The target is a DUF6894 domain-containing protein from Microvirga.

Target sequence: MPLYFLHIRNGDKLEIDPDGMELPDQDAALIEALKVARELLDEVADLGRDAVIEIADGTGETVLTVPFSDAVRPH

Starting nanobody, numbered sequentially along the chain: QLQLVESGGGLVQAGGSMRLSCAASRNDGKVLAGWHRQAPGKQRELVAKIVVGIPIYADSVKGRFTISRDNTKNTVYLQMNSLKVEDTAVYYCAALSIKDAKKYWGQGTQVTVSS

Predicted structure:
Amino acid sequence: MPLYFLHIRNGDKLEIDPDGMELPDQDAALIEALKVARELLDEVADLGRDAVIEIADGTGETVLTVPFSDAVRPH
Amino acid sequence: QLQLVESGGGLVQAGGSMRLSCAASRNDGKVLAGWHRQAPGKQRELVAKIVVGIPIYADSVKGRFTISRDNTKNTVYLQMNSLKVEDTAVYYCAALSIKDAKKYWGQGTQVTVSS
Repeated sequence: MPLYFLHIRNGDKLEIDPDGMELPDQDAALIEALKVARELLDEVADLGRDAVIEIADGTGETVLTVPFSDAVRPH
Repeated sequence: QLQLVESGGGLVQAGGSMRLSCAASRNDGKVLAGWHRQAPGKQRELVAKIVVGIPIYADSVKGRFTISRDNTKNTVYLQMNSLKVEDTAVYYCAALSIKDAKKYWGQGTQVTVSS
């Protein structure tokens, strides 16, 4: 299965996903990115900025960008 | 499963210093790494965390505690200076596993500050 890397960007700061995940396609990578974003929602809110997950493939190219705002659900 | 192991706790006199360490079993993208504490009969409270490379501190520890991370050792540190009796608690490490999309907690290490 292809490797996808879920890097997390907050402004000028980028947290690199060093190992990546083997996932079947970009739709699966999006689902995993949304899971990570949901786990971090409360923590990211403390930063006072919009952060994003940059999904990169095995070549290092960003193929999807997922803002944390897309993971927010009204409760 | 991500395992977190705290070390460095113990007994220290007020005004003293202590450094806690939290070693992770793998390099699993530490977007969130942090320390919480729980004194007897109280709720667990945030002490310090690193979120996307940005350190955030509880007001009660600002200027006295410093959180840092060594990615080459998969380890997060909490340097505690000017310790007060009120800092007495069990200190817990937490980290997010990107692979599991899940937060993990360590077993805790006791910090006791004597007057």

All structures and effects on binding here are computed rather than measured, reflecting how a structure prediction model judges each interface.

## Candidate 1: N27L

Problem: Does leucine in place of the binder's CDR1 Asn27 improve on the starting baseline?

Solution: It ranks lower. Asn27 only grazes target Pro18 and Asp19, yet the variant cannot be placed confidently. Such light contacts do not explain the loss.

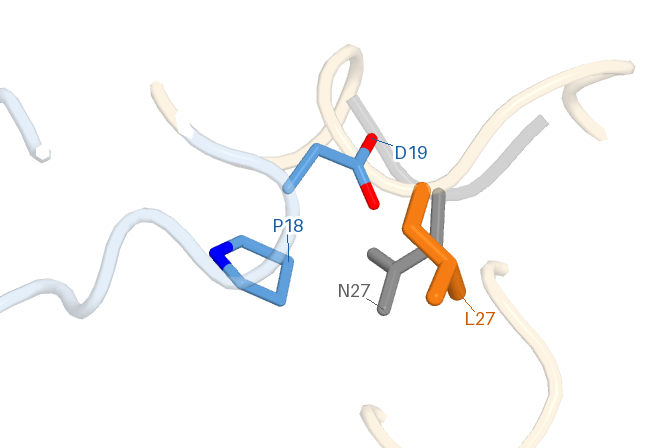
N27L beside target Pro18 and Asp19, with the old side chain gray, the new one orange and target residues blue. In every panel, a dashed line is a polar contact in that particular model; a bond that most other predictions lack is treated as absent in the text.

## Candidate 2: V51F and A101L

Problem: What comes of enlarging two hydrophobic side chains, with V51F in CDR2 and A101L in CDR3?

Solution: The pair is predicted to boost binding and becomes the baseline. Val51 touched target Glu43 and Leu47, whereas Phe51 reaches Asn10, Leu40, Val44, Leu47, Gly48, Ala51 and Phe68. Leu101 keeps target Lys35 and Val36 and adds Glu39.

Filling a largely hydrophobic pocket plausibly outweighs the salt bridges that binder Lys49 loses to target Glu43 and Asp46, though neither swap can take sole credit.

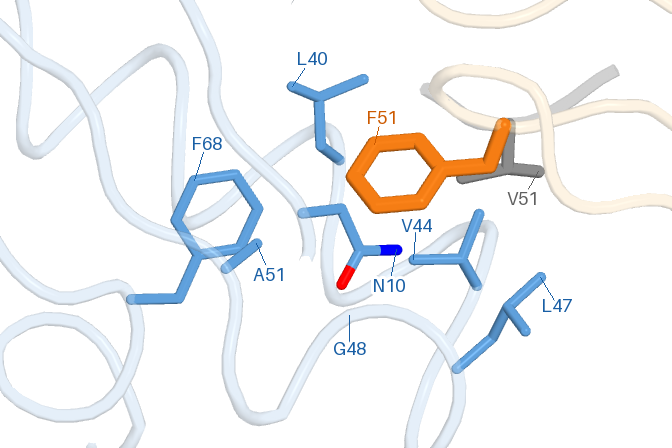
V51F among target Asn10, Leu40, Val44, Leu47 and Phe68.

## Candidate 3: K103Y

Problem: How does tyrosine fare in place of CDR3 Lys103?

Solution: It is predicted to be harmless, and the baseline stays. A salt bridge to target Glu43 becomes packing against the same residue, apparently an even trade.

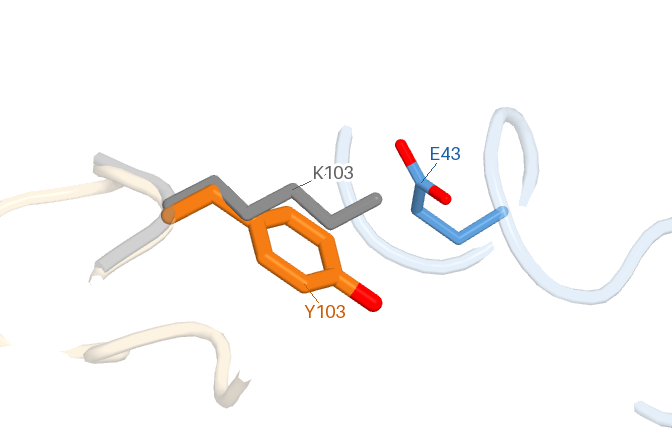
K103Y next to target Glu43.

## Candidate 4: V52D

Problem: What happens when CDR2 Val52 becomes a negatively charged aspartate?

Solution: The candidate ranks far lower. Val52 rests against target Ile8, Asn10, Lys13 and Glu15, and the variant has no reliable placement. Aspartate probably sacrifices nonpolar contact while repelling Glu15.

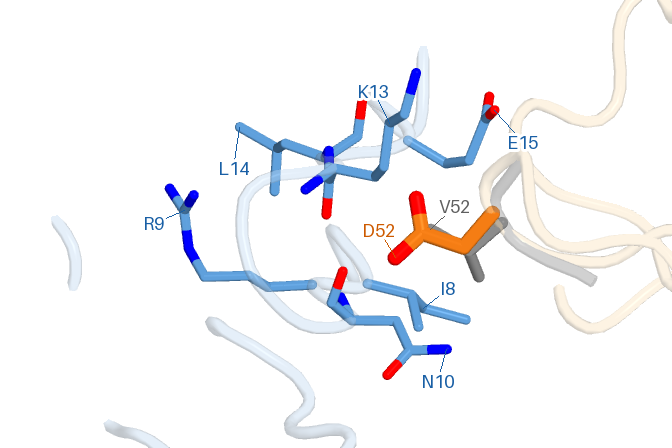
V52D laid onto the baseline pose, near target Ile8, Asn10, Lys13 and Glu15.

## Candidate 5: F51T and L96F

Problem: What if F51T removes a ring from CDR2 while L96F adds one to CDR3?

Solution: Together they are predicted to be very damaging, and no dependable pose emerges. In the baseline, Phe51 fills its pocket and Leu96 meets target Glu39 and Leu40. Small, polar threonine may leave the pocket empty, but this pair cannot separate the two effects.

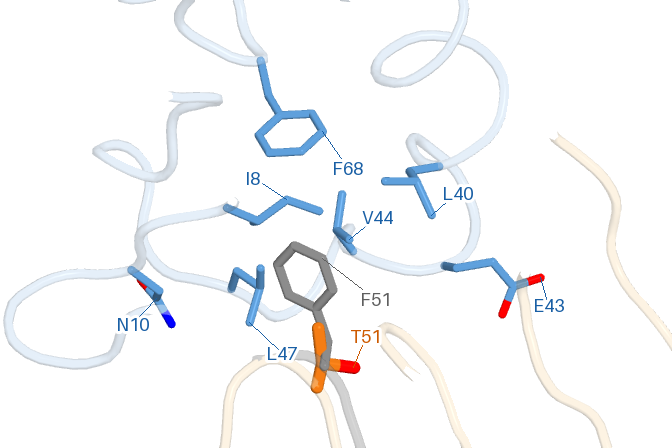
F51T amid target Leu40, Val44, Leu47 and Phe68.

## Candidate 6: I56S

Problem: How does a small, polar serine compare with CDR2 Ile56?

Solution: It ranks far higher and joins the baseline. Ile56 had no consistent target contact, while Ser56 touches target Leu47. Serine may suit an exposed site or let the loop settle, but that contact alone hardly explains so large a gain.

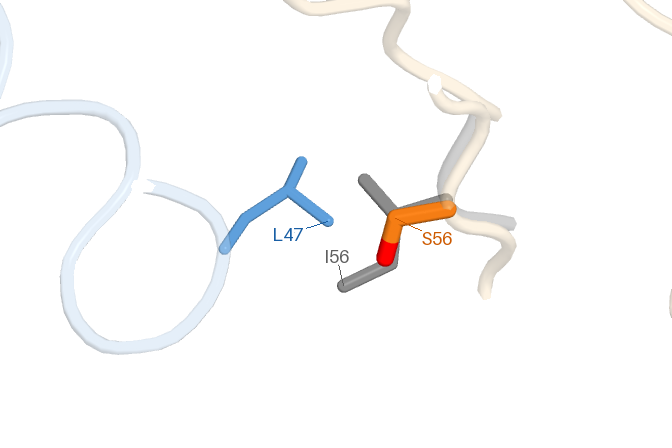
I56S beside target Leu47.

## Candidate 7: L96K

Problem: Is a positive lysine preferable to CDR3 Leu96?

Solution: The swap is predicted to diminish binding. Leu96 packed against target Glu39 and Leu40, and Lys96 keeps Leu40 while forming salt bridges with Glu39 and Glu43. However, binder Leu32 and Phe51 lose target Leu40, and binder Asp28 approaches the like-charged target Asp19. The new bridges seemingly cannot repay those costs.

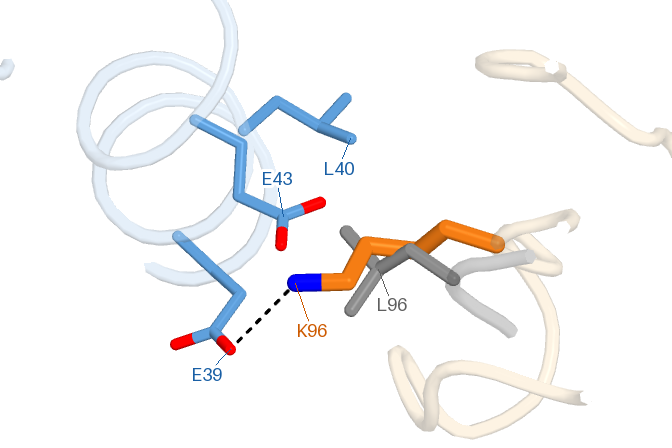
L96K with target Glu39, Leu40 and Glu43.

## Candidate 8: G53A and K103E

Problem: What follows from combining G53A in CDR2 with the charge reversal K103E in CDR3?

Solution: The result is far inferior by the score, with an uncertain pose. Gly53 had no stable target contact, while Lys103 paired with target Glu43. Glu103 may repel that former partner, or alanine may strain a turn that needs glycine.

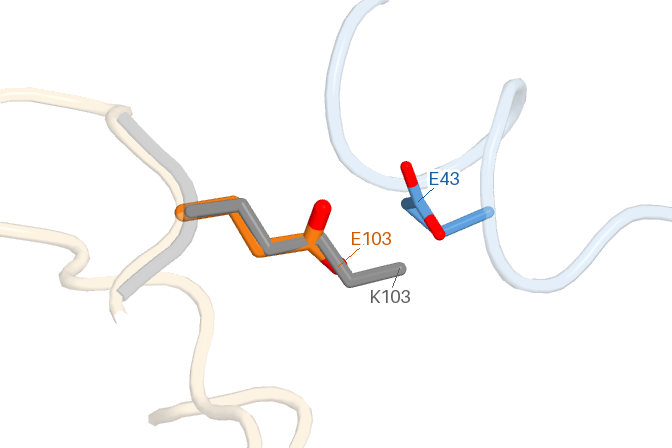
K103E overlaid on the baseline pose beside target Glu43.

## Candidate 9: I54L

Problem: Does it matter if CDR2 Ile54 becomes its isomer, leucine?

Solution: The ranking is about level, so Ile54 stays. Both side chains lean on target Leu47, suggesting that their branching matters little.

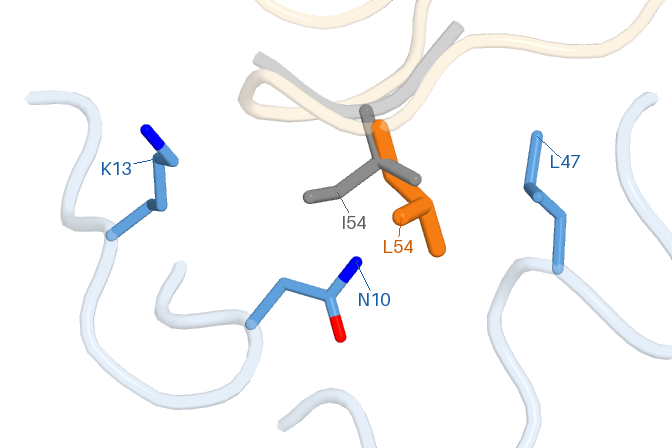
I54L near target Asn10, Lys13 and Leu47.

## Candidate 10: I54V

Problem: What about shortening binder Ile54 to valine?

Solution: This is predicted to be tolerated, without displacing the baseline. Packing against target Leu47 fades to a glancing touch of Leu47 and Asn10, so this contact appears to contribute little.

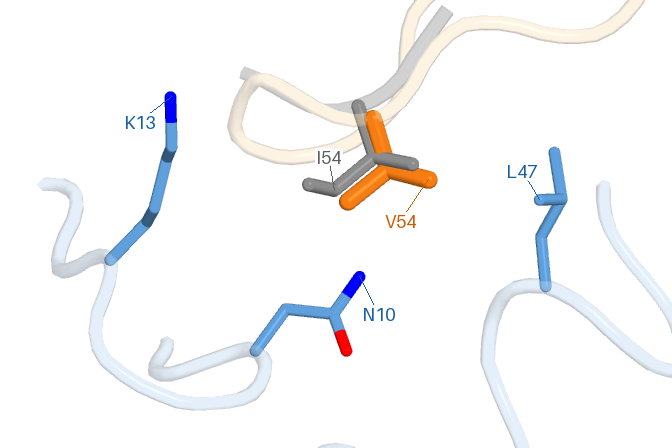
I54V near target Asn10, Lys13 and Leu47.

## Candidate 11: K30L and K99R

Problem: How does replacing two lysines, with K30L in CDR1 and K99R in CDR3, turn out?

Solution: The pair ranks lower. Lys30 packed against target Glu15 and hydrogen-bonded to the Ile16 backbone, while Leu30 merely brushes Glu15. Arg99 trades a hydrogen bond to the target Gly20 backbone for a salt bridge with Asp17. Either swap could be responsible.

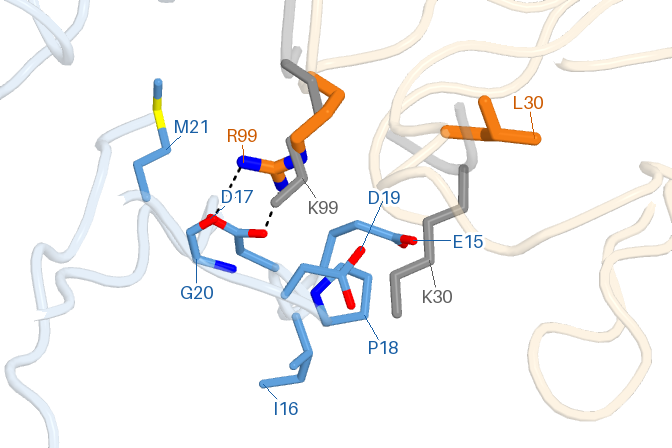
K30L and K99R along the target stretch from Glu15 to Met21.

## Candidate 12: V52Y

Problem: Does an aromatic tyrosine suit binder position 52?

Solution: It is predicted to be very harmful. Valine's fit against target Ile8, Asn10, Lys13 and Glu15 gives way to an unresolved pose, probably because the ring is too bulky.

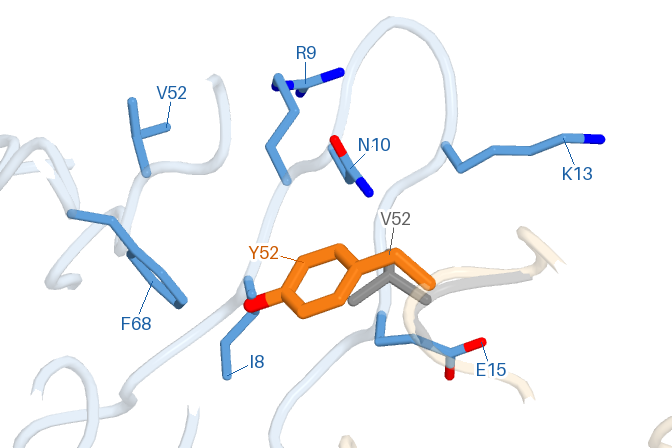
V52Y superimposed on the baseline pose, near target Ile8, Asn10, Lys13 and Glu15.

## Candidate 13: V31Y

Problem: How does the same valine-to-tyrosine swap fare at CDR1 position 31?

Solution: It ranks about the same and is not kept. Val31 contacts target Ile8 and Leu40. Tyr31 retains Ile8, loses Leu40, and adds Glu15 and Asp17, with a hydrogen bond to the Asp17 backbone. The gains and losses seem to cancel.

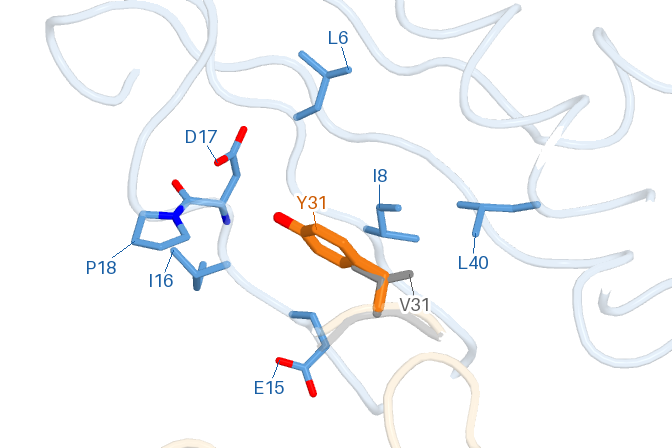
V31Y among target Ile8, Glu15, Asp17 and Leu40.

## Candidate 14: V52R

Problem: What does a long, positive arginine do in place of binder Val52?

Solution: Predicted binding drops sharply, and the model finds no convincing pose. Although target Glu15 offers an opposite charge, arginine probably cannot reproduce valine's compact fit against Ile8, Asn10 and Lys13.

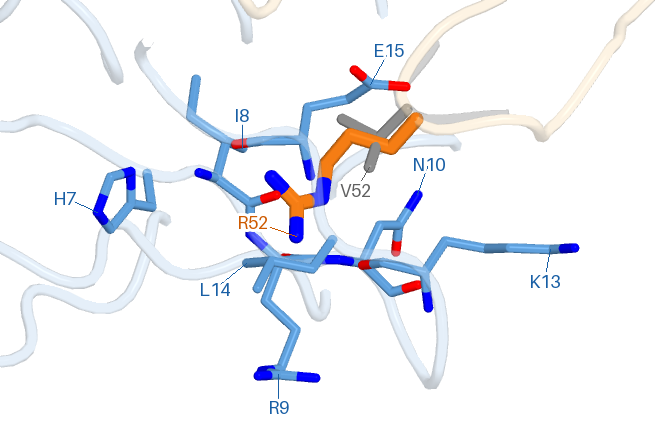
V52R laid onto the baseline pose, near target Ile8, Asn10, Lys13 and Glu15.

## Candidate 15: L96F

Problem: What does L96F in CDR3 do on its own?

Solution: It is predicted to be advantageous and enters the baseline. Phe96 meets target Glu39 and Leu40 as leucine did, perhaps covering that helix surface more fully. Elsewhere, binder Ile98 gains target Asp17, while binder Lys30 and Lys99 lose their hydrogen bonds to the target backbone. This points to F51T as the likely problem in candidate 5, although the baseline has since changed.

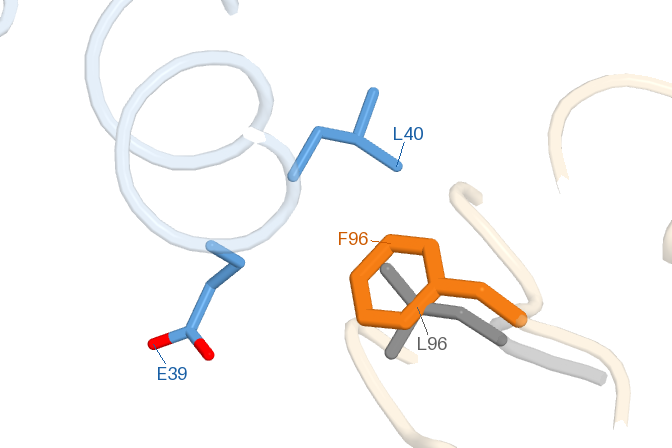
L96F against target Glu39 and Leu40.

## Candidate 16: K99R

Problem: Taken alone, does the charge-preserving K99R in CDR3 make a difference?

Solution: The prediction is essentially unchanged, and Lys99 stays. Lysine forms a salt bridge with target Asp19, whereas arginine only skims Asp19 and Met21. That bridge appears dispensable.

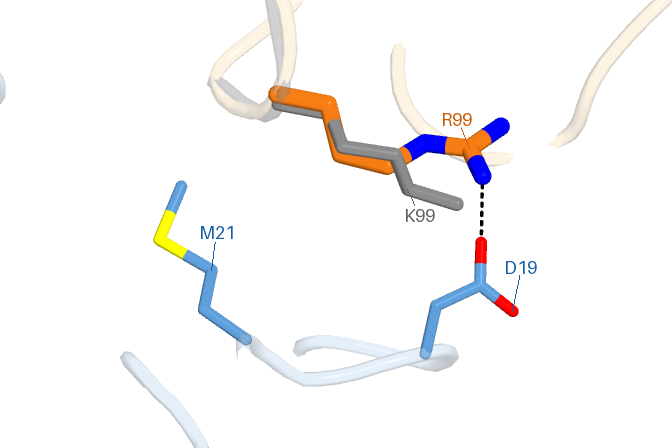
K99R beside target Asp19 and Met21.

## Candidate 17: V52A

Problem: What if binder Val52 shrinks to alanine?

Solution: The candidate is inferior by the score. In this baseline, valine packs against target Ile8, Asn10, Lys13 and Leu14. Alanine scarcely reaches Ile8, Asn10, Lys13 and Glu15, and probably underfills the site.

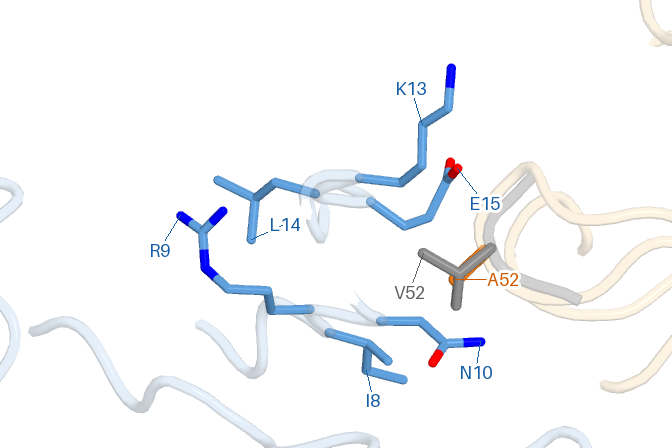
V52A facing target Ile8, Asn10, Lys13, Leu14 and Glu15.

## Candidate 18: K30L

Problem: How does K30L in CDR1 fare by itself?

Solution: It is predicted to be harmful. Lys30 lies against target Glu15, while Leu30 makes no lasting contact. A positive side chain plausibly suits that acidic neighbour, and its loss could also account for candidate 11.

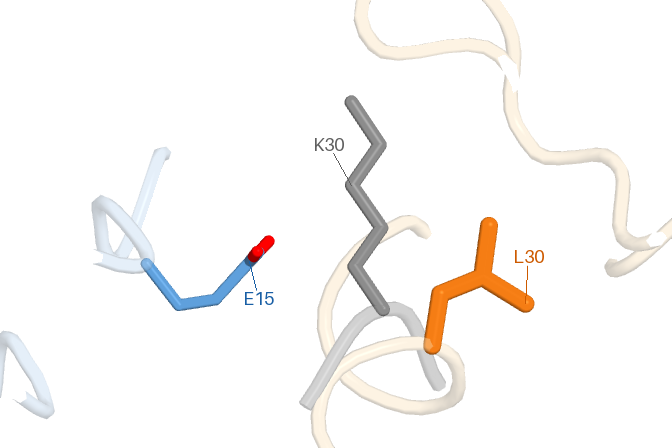
K30L next to target Glu15.

## Candidate 19: V52F

Problem: Does phenylalanine, a wholly nonpolar ring, suit binder position 52?

Solution: It ranks far lower. Phe52 keeps target Ile8 and Asn10 but exchanges Lys13 and Leu14 for Arg9 and Glu15. Binder Asn27, Phe51 and Ile98 lose target Pro18, Leu40 and Asp17, respectively, suggesting that the extra bulk shifts the wider interface.

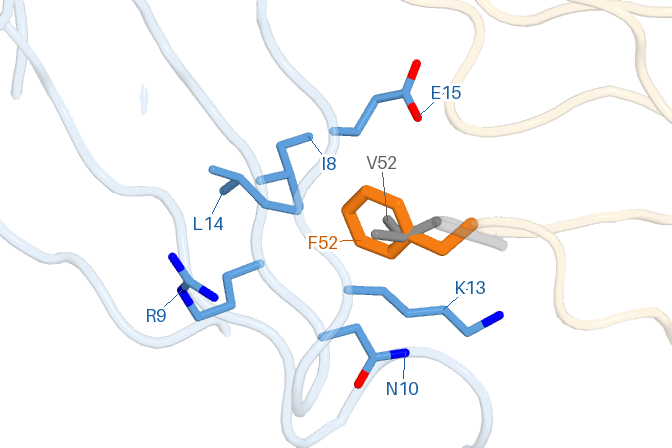
V52F against target Ile8, Arg9, Asn10 and Glu15.

## What the predictions favor

The best design is candidate 15, which carries V51F, I56S, L96F and A101L. It ranks far higher than the start and has a confidently predicted interface.

Final sequence: QLQLVESGGGLVQAGGSMRLSCAASRNDGKVLAGWHRQAPGKQRELVAKIFVGIPSYADSVKGRFTISRDNTKNTVYLQMNSLKVEDTAVYYCAAFSIKDLKKYWGQGTQVTVSS

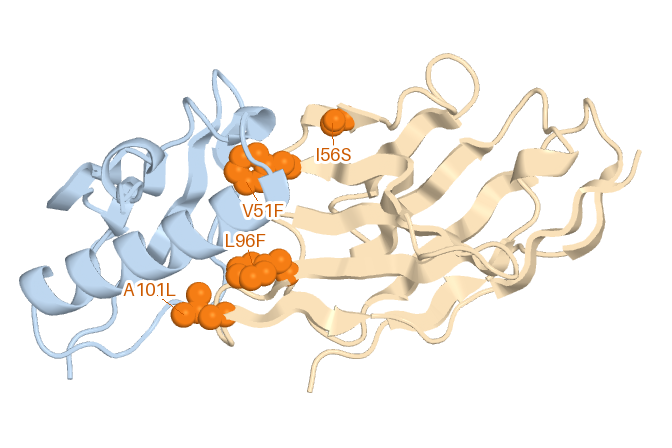
The final complex, with the target pale blue, the binder pale orange and the side chains changed from the start as orange spheres.

The predictions favor a hydrophobic core, with binder Phe51 in the pocket around target Leu40, Val44, Leu47 and Phe68, and binder Phe96 over target Glu39 and Leu40. Binder Leu101, tested only alongside Phe51, covers target Lys35 and Val36. Binder position 52 appears to need a compact nonpolar side chain, since valine outranks every smaller, aromatic or charged replacement tried.

Around that core, the predictions prefer serine at binder position 56, asparagine at 27 and lysine at 30, while positions 31, 54, 99 and 103 tolerate the single swaps tried. They argue against crowding position 52, putting charge at 52 or lysine at 96, combining G53A with K103E, and probably shrinking Phe51. On this target, well-fitted packing seems to do more for predicted binding than extra salt bridges.